The target was a GAD-related domain-containing protein from Deinococcus, possibly a single domain of it: MTHDEEVLAYFHDHFGDVTDPVAPEAGQLDGYPAFLQLFWQRFGFGARADGFVWLLDPTEHAWITTLFDLDQRLIPFARTSFGDLHFLDPEGEGYSFSPSYKELQPMAVSLHSAVMSVSEPDYINDDPFYERHQELWAAGQRIDRSSCFCLTPALPFGGDEVTSEVYTGDFQAYLTLLSQA

The starting design was a 68-residue minibinder: SRELDLILVRQRLSDLEELRERKREGEDEEIVQAVKKFYQGAYERLKKFEGEEFDELFREMREVMAEI

In silico complex, binder last:
């Protein structure tokens, strides 16, 4: 078993399949790192952790790096229900990105580690929005691949992680709003 | 499974060894320390795994982290 196959098996054993996956089309992933092609072919794009983590189609999300004036080589591969992102550098680095604070922070030095980390329960439990996500979900609120939980007021416009109210909004519209601060 | 759990721990050790090499090659110290902090947190989450094979890997991880 190759190391790539071992990581895919680890991911499946510990995290299972994504919810309502969208499969990549033939040739869609050409030019991406080989491991990511295997990963997306195996699992597709979709939700995990009861909608808290979303595996993104990178070909549909290239607008994000343009919107925030980030290195265009960064690959958007995951996001949270509150719109925080994880990027991969094609040379193997992982990053977390907060659109609200406009902070890009390195987190991992390998694609394998970055991919395994974003779905790990203990990593998710450390996210400041996870408890609030669970409350919204238990109350019956839902998002899909094009929407997210949005803060009002948004953080750069005087909002607060704890006291701002939450509404379900369009993901691209929300990130566009955050980018204008 | 235990075998798959070892894959995760070996990946973390391999990543720490890569970070050490980047430090030796002159990578920005602020970046090195930010990434080290990520792996220190990951290490604390891994300590739940028990057994001699895990203990040996954890020892190696600590030795590598001390060099960063």
């Amino acid at each position: 078993m190759t190391h790539d196959e071992e990581v895919l098996a680890y991911f499946h054993d510990h995290f299972g399949d994504v919810t309502d996956p969208v499969a990549p089309e033939a040739g869609q992933l050409d030019g991406y790192p080989a491991f990511l092609q295997l990963f997306w072919q195996r699992f597709g794009f979709g939700a995990r952790a009861d909608g808290f983590v979303w595996l993104l189609d990178p070909t549909e999300h290239a607008w994000i790096t343009t919107l925030f004036d980030l290195d265009q080589r960064l690959i958007p591969f995951a996001r949270t229900s509150f719109g925080d992102l994880h990027f991969l550098d094609p040379e193997g680095e992982g990053y977390s990105f907060s659109p609200s604070y406009k902070e890009l922070q390195p987190m991992a030095v390998s694609l394998h580690s970055a991919v395994m980390s974003v779905s790990e329960p203990d990593y998710i439990n450390d996210d400041p929005f996870y408890e609030r996500h669970q409350e919204l979900w238990a109350a019956g609120q839902r998002i899909d691949r094009s929407s997210c939980f949005c803060l009002t007021p948004a953080l750069p416009f005087g909002g607060d992680e704890v006291t701002s109210e939450v509404y379900t909004g369009d993901f691209q519209a929300y990130l566009t709003l955050l980018s204008q601060a | 499974s235990r075998e798959l759990d070892l894959i995760l721990v070996r990946q973390r050790l391999s990543d720490l060894e890569e970070l050490r090499e980047r430090k030796r090659e002159g990578e920005d110290e602020e970046i090195v320390q930010a990434v080290k902090k990520f792996y220190q947190g990951a290490y604390e989450r891994l300590k739940k795994f028990e057994g001699e094979e895990f203990d040996e890997l954890f020892r190696e991880m600590r030795e590598v982290m001390a060099e960063i």

The site combined a helical surface, including target Y10, S113 and M116, with a strand and loop running from target P106 to S110. Several acidic target residues, among them E93, E120 and D122, offered partners for positive charges. Binder helices 1 and 2 made nearly all the contacts. All structures and outcomes described here were computed by structure prediction, and binding was never measured.

## Mutant 1: I7K, R22L, F38Y

In the starting design, I7 rested against target E6, R22 paired with target E93 and touched V109, and F38 lay against target M107, A108 and Y123. Replacing all three was predicted to be strongly deleterious. No reliable binding mode emerged, so the damage could not be traced to particular contacts. The starting sequence remained the working design.

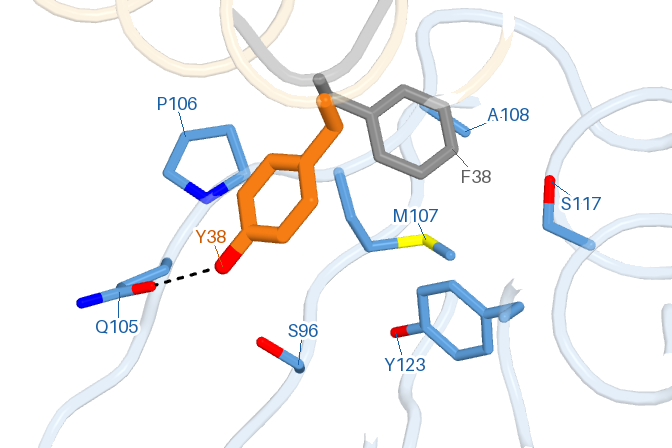
F38Y near target M107, A108 and Y123, with the old side chain in gray, the new one in orange and target residues in blue. Here and below, any dashes link polar atoms that lie close in one sampled model; the description keeps to bonds found in a majority of the models.

## Mutant 2: V35K, M65L

Binder V35, on helix 2, touched target P106, while M65, on helix 3, had no stable contact with the target. This mutant outperformed the start in silico and became the working design.

K35 kept the proline contact and added a salt bridge to target E93, whereas L65 stayed out of the interface. Lysine probably suited the position because its hydrocarbon stem could pack while its charged tip reached the acid, although it was not tested alone. Elsewhere, binder R45 gained a salt bridge to target E120, and binder S1 and D5 lost their hydrogen bonds.

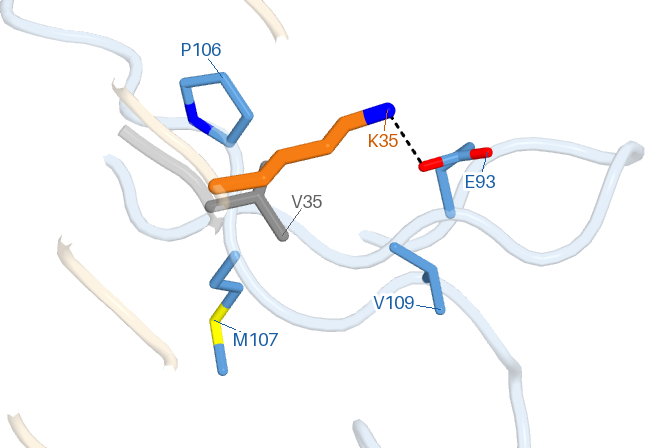
V35K beside target E93, P106 and V109.

## Mutant 3: R12H, F38M

Binder R12 hydrogen-bonded to target S113 and S117 and paired with E120, while F38 covered target M107 and A108. The mutations were predicted to be severely damaging and were discarded. The binder could no longer be placed with confidence. The shorter reach of histidine or the loss of the phenyl ring may have been responsible.

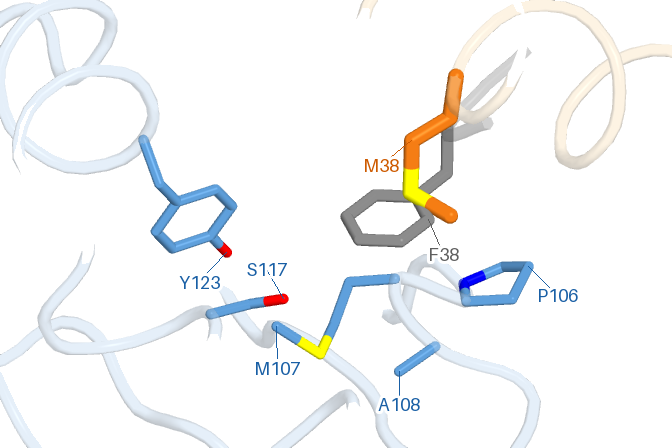
F38M beside target M107, A108 and Y123.

## Mutant 4: L8F, R12Y, Y39F

Binder L8 sat against target Y10, M116 and E120, a helical turn from R12 and its polar contacts. Binder Y39 touched target V109 and hydrogen-bonded to its backbone. In silico, this mutant underperformed the working design by a wide margin.

F8 kept the same neighbours, Y12 retained a hydrogen bond to target S117 but no salt bridge, and F39 lacked the hydroxyl needed for the backbone bond. That missing bond was a plausible cause, as was the extra bulk at position 8.

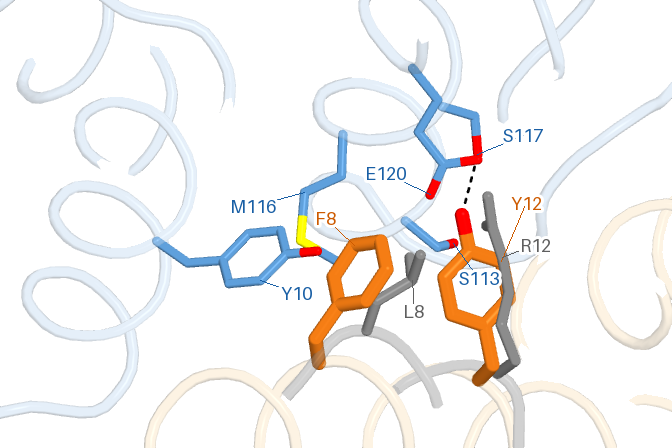
L8F and R12Y with target Y10, S113, M116, S117 and E120.

## Mutant 5: L8F, E18R, F38Q

Binder L8 contacted target Y10, M116 and E120, E18 touched target V109, and F38 covered target M107 and A108. The combination was predicted to be highly deleterious and was dropped.

R18 and Q38 formed hydrogen bonds to the target backbone, at V109 and M107 respectively. However, position 38 lost target A108, and both F8 and binder R12 lost target E120. The new polar bonds apparently could not make up for the disturbed fit.

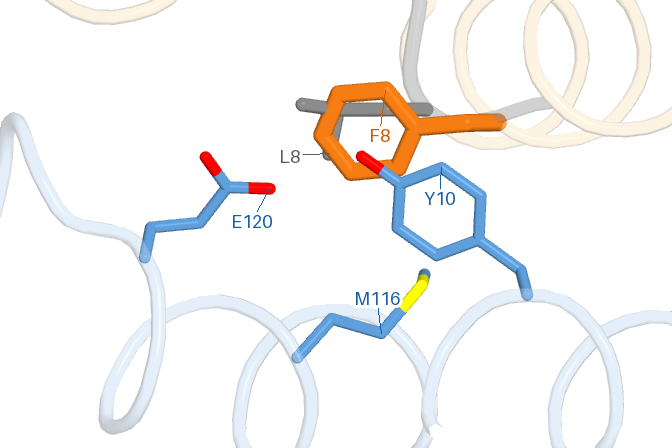
L8F among target Y10, M116 and E120.

## Mutant 6: E18D, R22K

Both mutations shortened a helix 1 side chain while preserving its charge. E18 and R22 each touched target V109, and R22 also paired with target E93. The mutant underperformed in silico, leaving the working design unchanged.

K22 kept the salt bridge but no longer reached the valine, which D18 only grazed. Binder L8 and R45 also lost target E120, although S1 and D5 regained their hydrogen bonds. Side-chain length thus seemed to matter even with charge conserved.

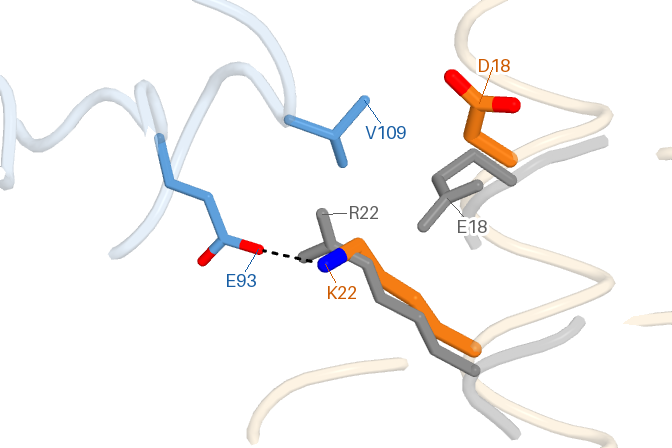
R22K and E18D near target E93 and V109.

## Mutant 7: Q11Y, R12Y, K37R

Binder Q11 hydrogen-bonded to target H3 and S110 and lay against S113 and M116. R12 engaged target S113, S117 and E120, while binder K37 had no lasting target partner. Together, the mutations were predicted to be beneficial, and all three entered the working design.

Y11 packed against target H3, H112 and M116 and hydrogen-bonded to H3 and E6. Y12 rested on target S113 and hydrogen-bonded to E120, and R37 remained outside the interface. The tyrosines probably helped by combining broad packing surfaces with polar tips. R12Y had also appeared in mutant 4, a reminder that a poor combination does not condemn each of its members.

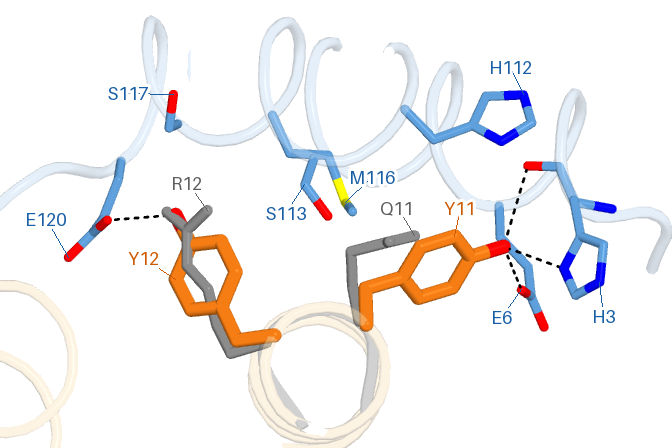
Q11Y and R12Y with target H3, E6, H112, S113, M116 and E120.

## Mutant 8: Q33E, Q40E, E53D

Binder Q33 and Q40, on helix 2, and E53, on helix 3, made no persistent target contacts. The changes were predicted to be neutral and were not kept. The new residues also stayed clear of the target, which probably explained why the added negative charge mattered little.

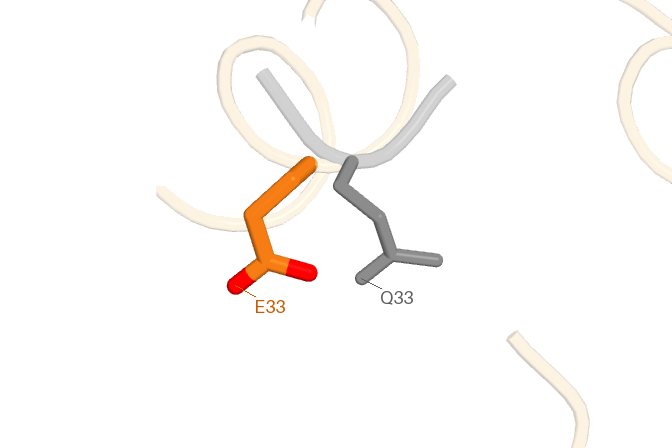
Q33E, with no target residue close enough to draw.

## Mutant 9: G41R, R62E

Neither G41, on binder helix 2, nor R62, on helix 3, engaged the target. This mutant roughly matched the working design in silico and did not replace it. Neither new side chain found a target partner, and the hydrogen bond from binder D5 to target H14 disappeared at little apparent cost.

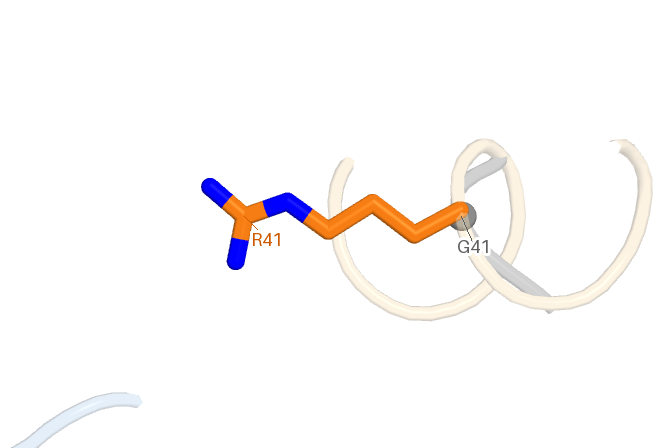
G41R, with no target residue nearby.

## Mutant 10: D55E, A66E

Binder D55 and A66 lay on helix 3, outside the interface. Glutamate at both positions was predicted to be tolerated, without enough effect to be retained. Neither glutamate made steady contact with the target.

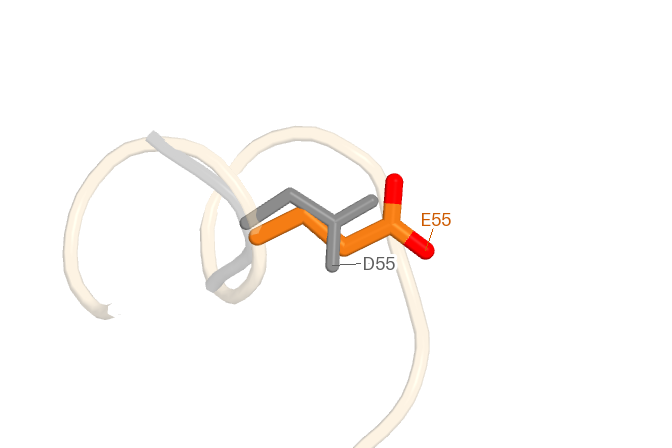
D55E, with no target residue within drawing range.

## Mutant 11: Y11E, R45K, K48E

Binder Y11 contacted target H3, E6, H112 and M116. R45 paired with target E120 and touched D122 and Y123, while K48, in a binder loop, paired with target D122. The set was predicted to be very damaging and was rejected.

E11 made contacts like those of the original glutamine, K45 paired with target D126 instead of E120, and E48 disengaged. Binder Y12 also lost its hydrogen bond. Removing the ring and bringing two carboxylates toward an acidic surface probably both contributed.

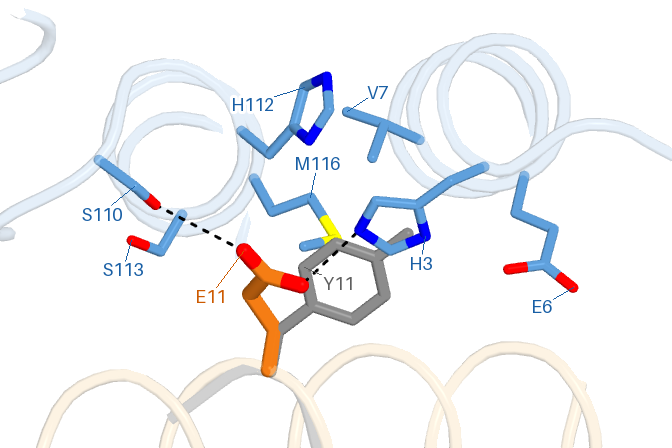
Y11E near target H3, E6, S110, H112 and M116.

## Mutant 12: D15Y, Y39L

Binder D15 touched target V109 and hydrogen-bonded to S110 and S113. Y39 packed against target A108 and V109 and bonded to the latter's backbone. The mutant greatly underperformed in silico and was set aside. No dependable complex was obtained, but a large ring was unlikely to reproduce the bonds of aspartate, and leucine had no hydroxyl to offer.

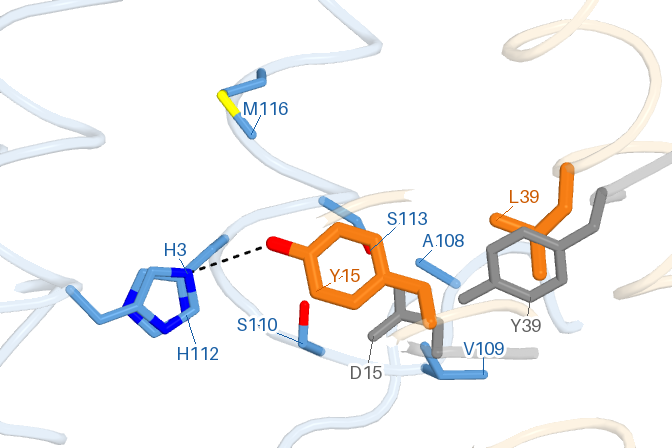
D15Y and Y39L around target A108, V109, S110 and S113.

## Mutant 13: I7F, K48N

Binder I7 touched target E6, and K48 formed a salt bridge with target D122. The predicted effect was neutral, so the working design stood.

F7 spread across target H3, E6, V7 and M116, while N48 lost the salt bridge. Binder Y11 exchanged its hydrogen bonds to target H3 and E6 for one to H112. Gains may have offset losses, or these particular contacts may have counted for little.

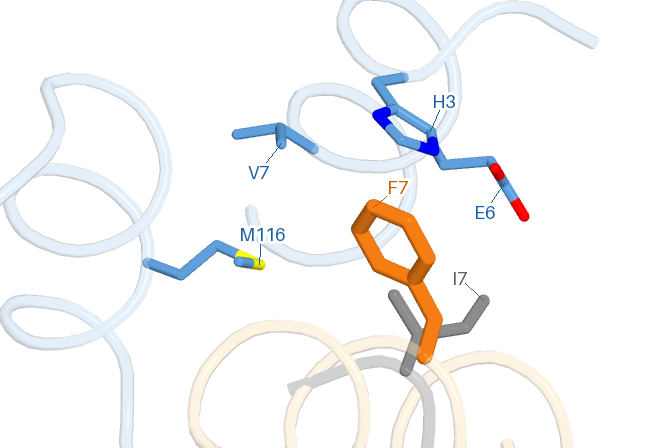
I7F against target H3, E6, V7 and M116.

## Mutant 14: L8M, A34Y

Binder L8 lay against target Y10, M116 and E120, and A34 touched target P106. This pair was predicted to be strongly deleterious and was not adopted.

M8 kept target Y10 and M116, and Y34 reached target Q105 as well as P106. However, the binder shifted: Y11 lost target H112 and M116, and Y12 lost its bond to target E120. Either mutation could have unseated helix 1.

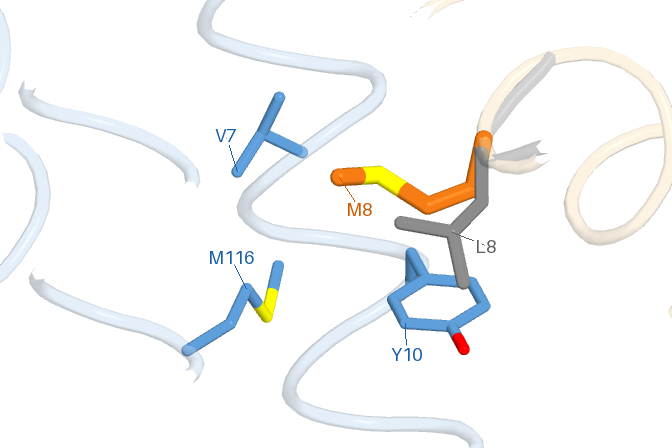
L8M near target V7, Y10 and M116, with the old binder overlaid on the new pose.

## Mutant 15: E18T, F49Y

In the working design, neither E18, on helix 1, nor F49, in a loop, had a steady target contact. The mutations were predicted to be advantageous, and both were kept. T18 made no stable contact and Y49 only brushed target D122, so the contacts did not explain the gain.

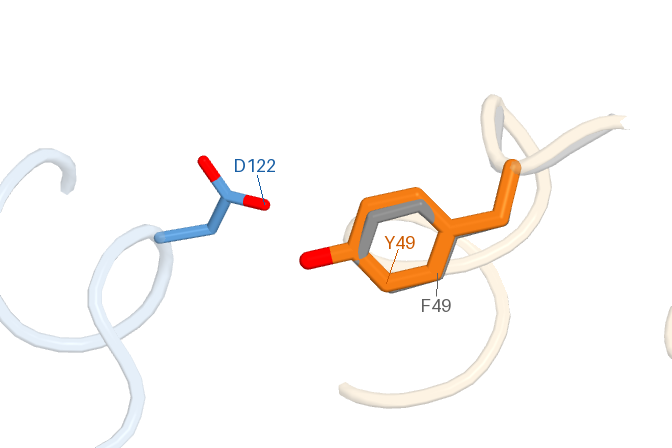
F49Y near target D122.

## The resulting design

Mutant 15 was the best design overall and far outperformed the start in silico. It carried Q11Y, R12Y, E18T, V35K, K37R, F49Y and M65L.

Its sequence was: SRELDLILVRYYLSDLETLRERKREGEDEEIVQAKKRFYQGAYERLKKYEGEEFDELFREMREVLAEI

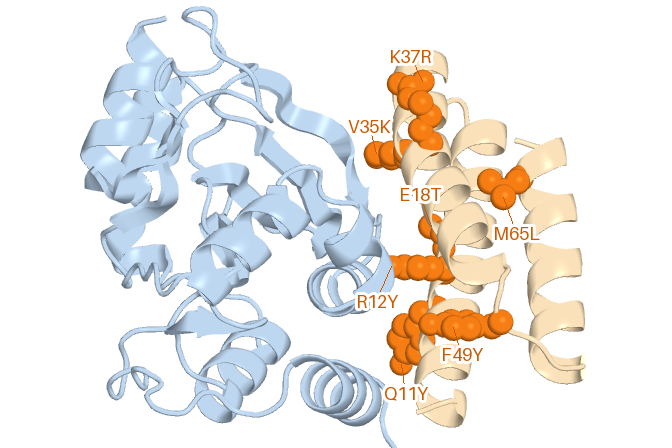
The final complex, with the target in pale blue, the binder in pale orange and side chains that differ from the start as orange spheres.

On binder helix 1, the predictions favored leucine at position 8 against target Y10 and M116, tyrosines at 11 and 12 for packing and hydrogen bonding, and aspartate at 15 facing target S110 and S113. On helix 2, they favored phenylalanine at 38 over target M107 and A108, and tyrosine at 39 bonded to the backbone of target V109. Long basic side chains suited the target's acids, with binder R22 and K35 meeting target E93 and binder R45 meeting target E120.

Because the mutations came in groups, each preference remained an inference. Changes away from the interface were mostly neutral. The predictions disfavored combinations that replaced binder L8, D15, F38 or Y39, shortened R22, or placed new acidic side chains at positions 11 and 48, close to the target's own negative charges.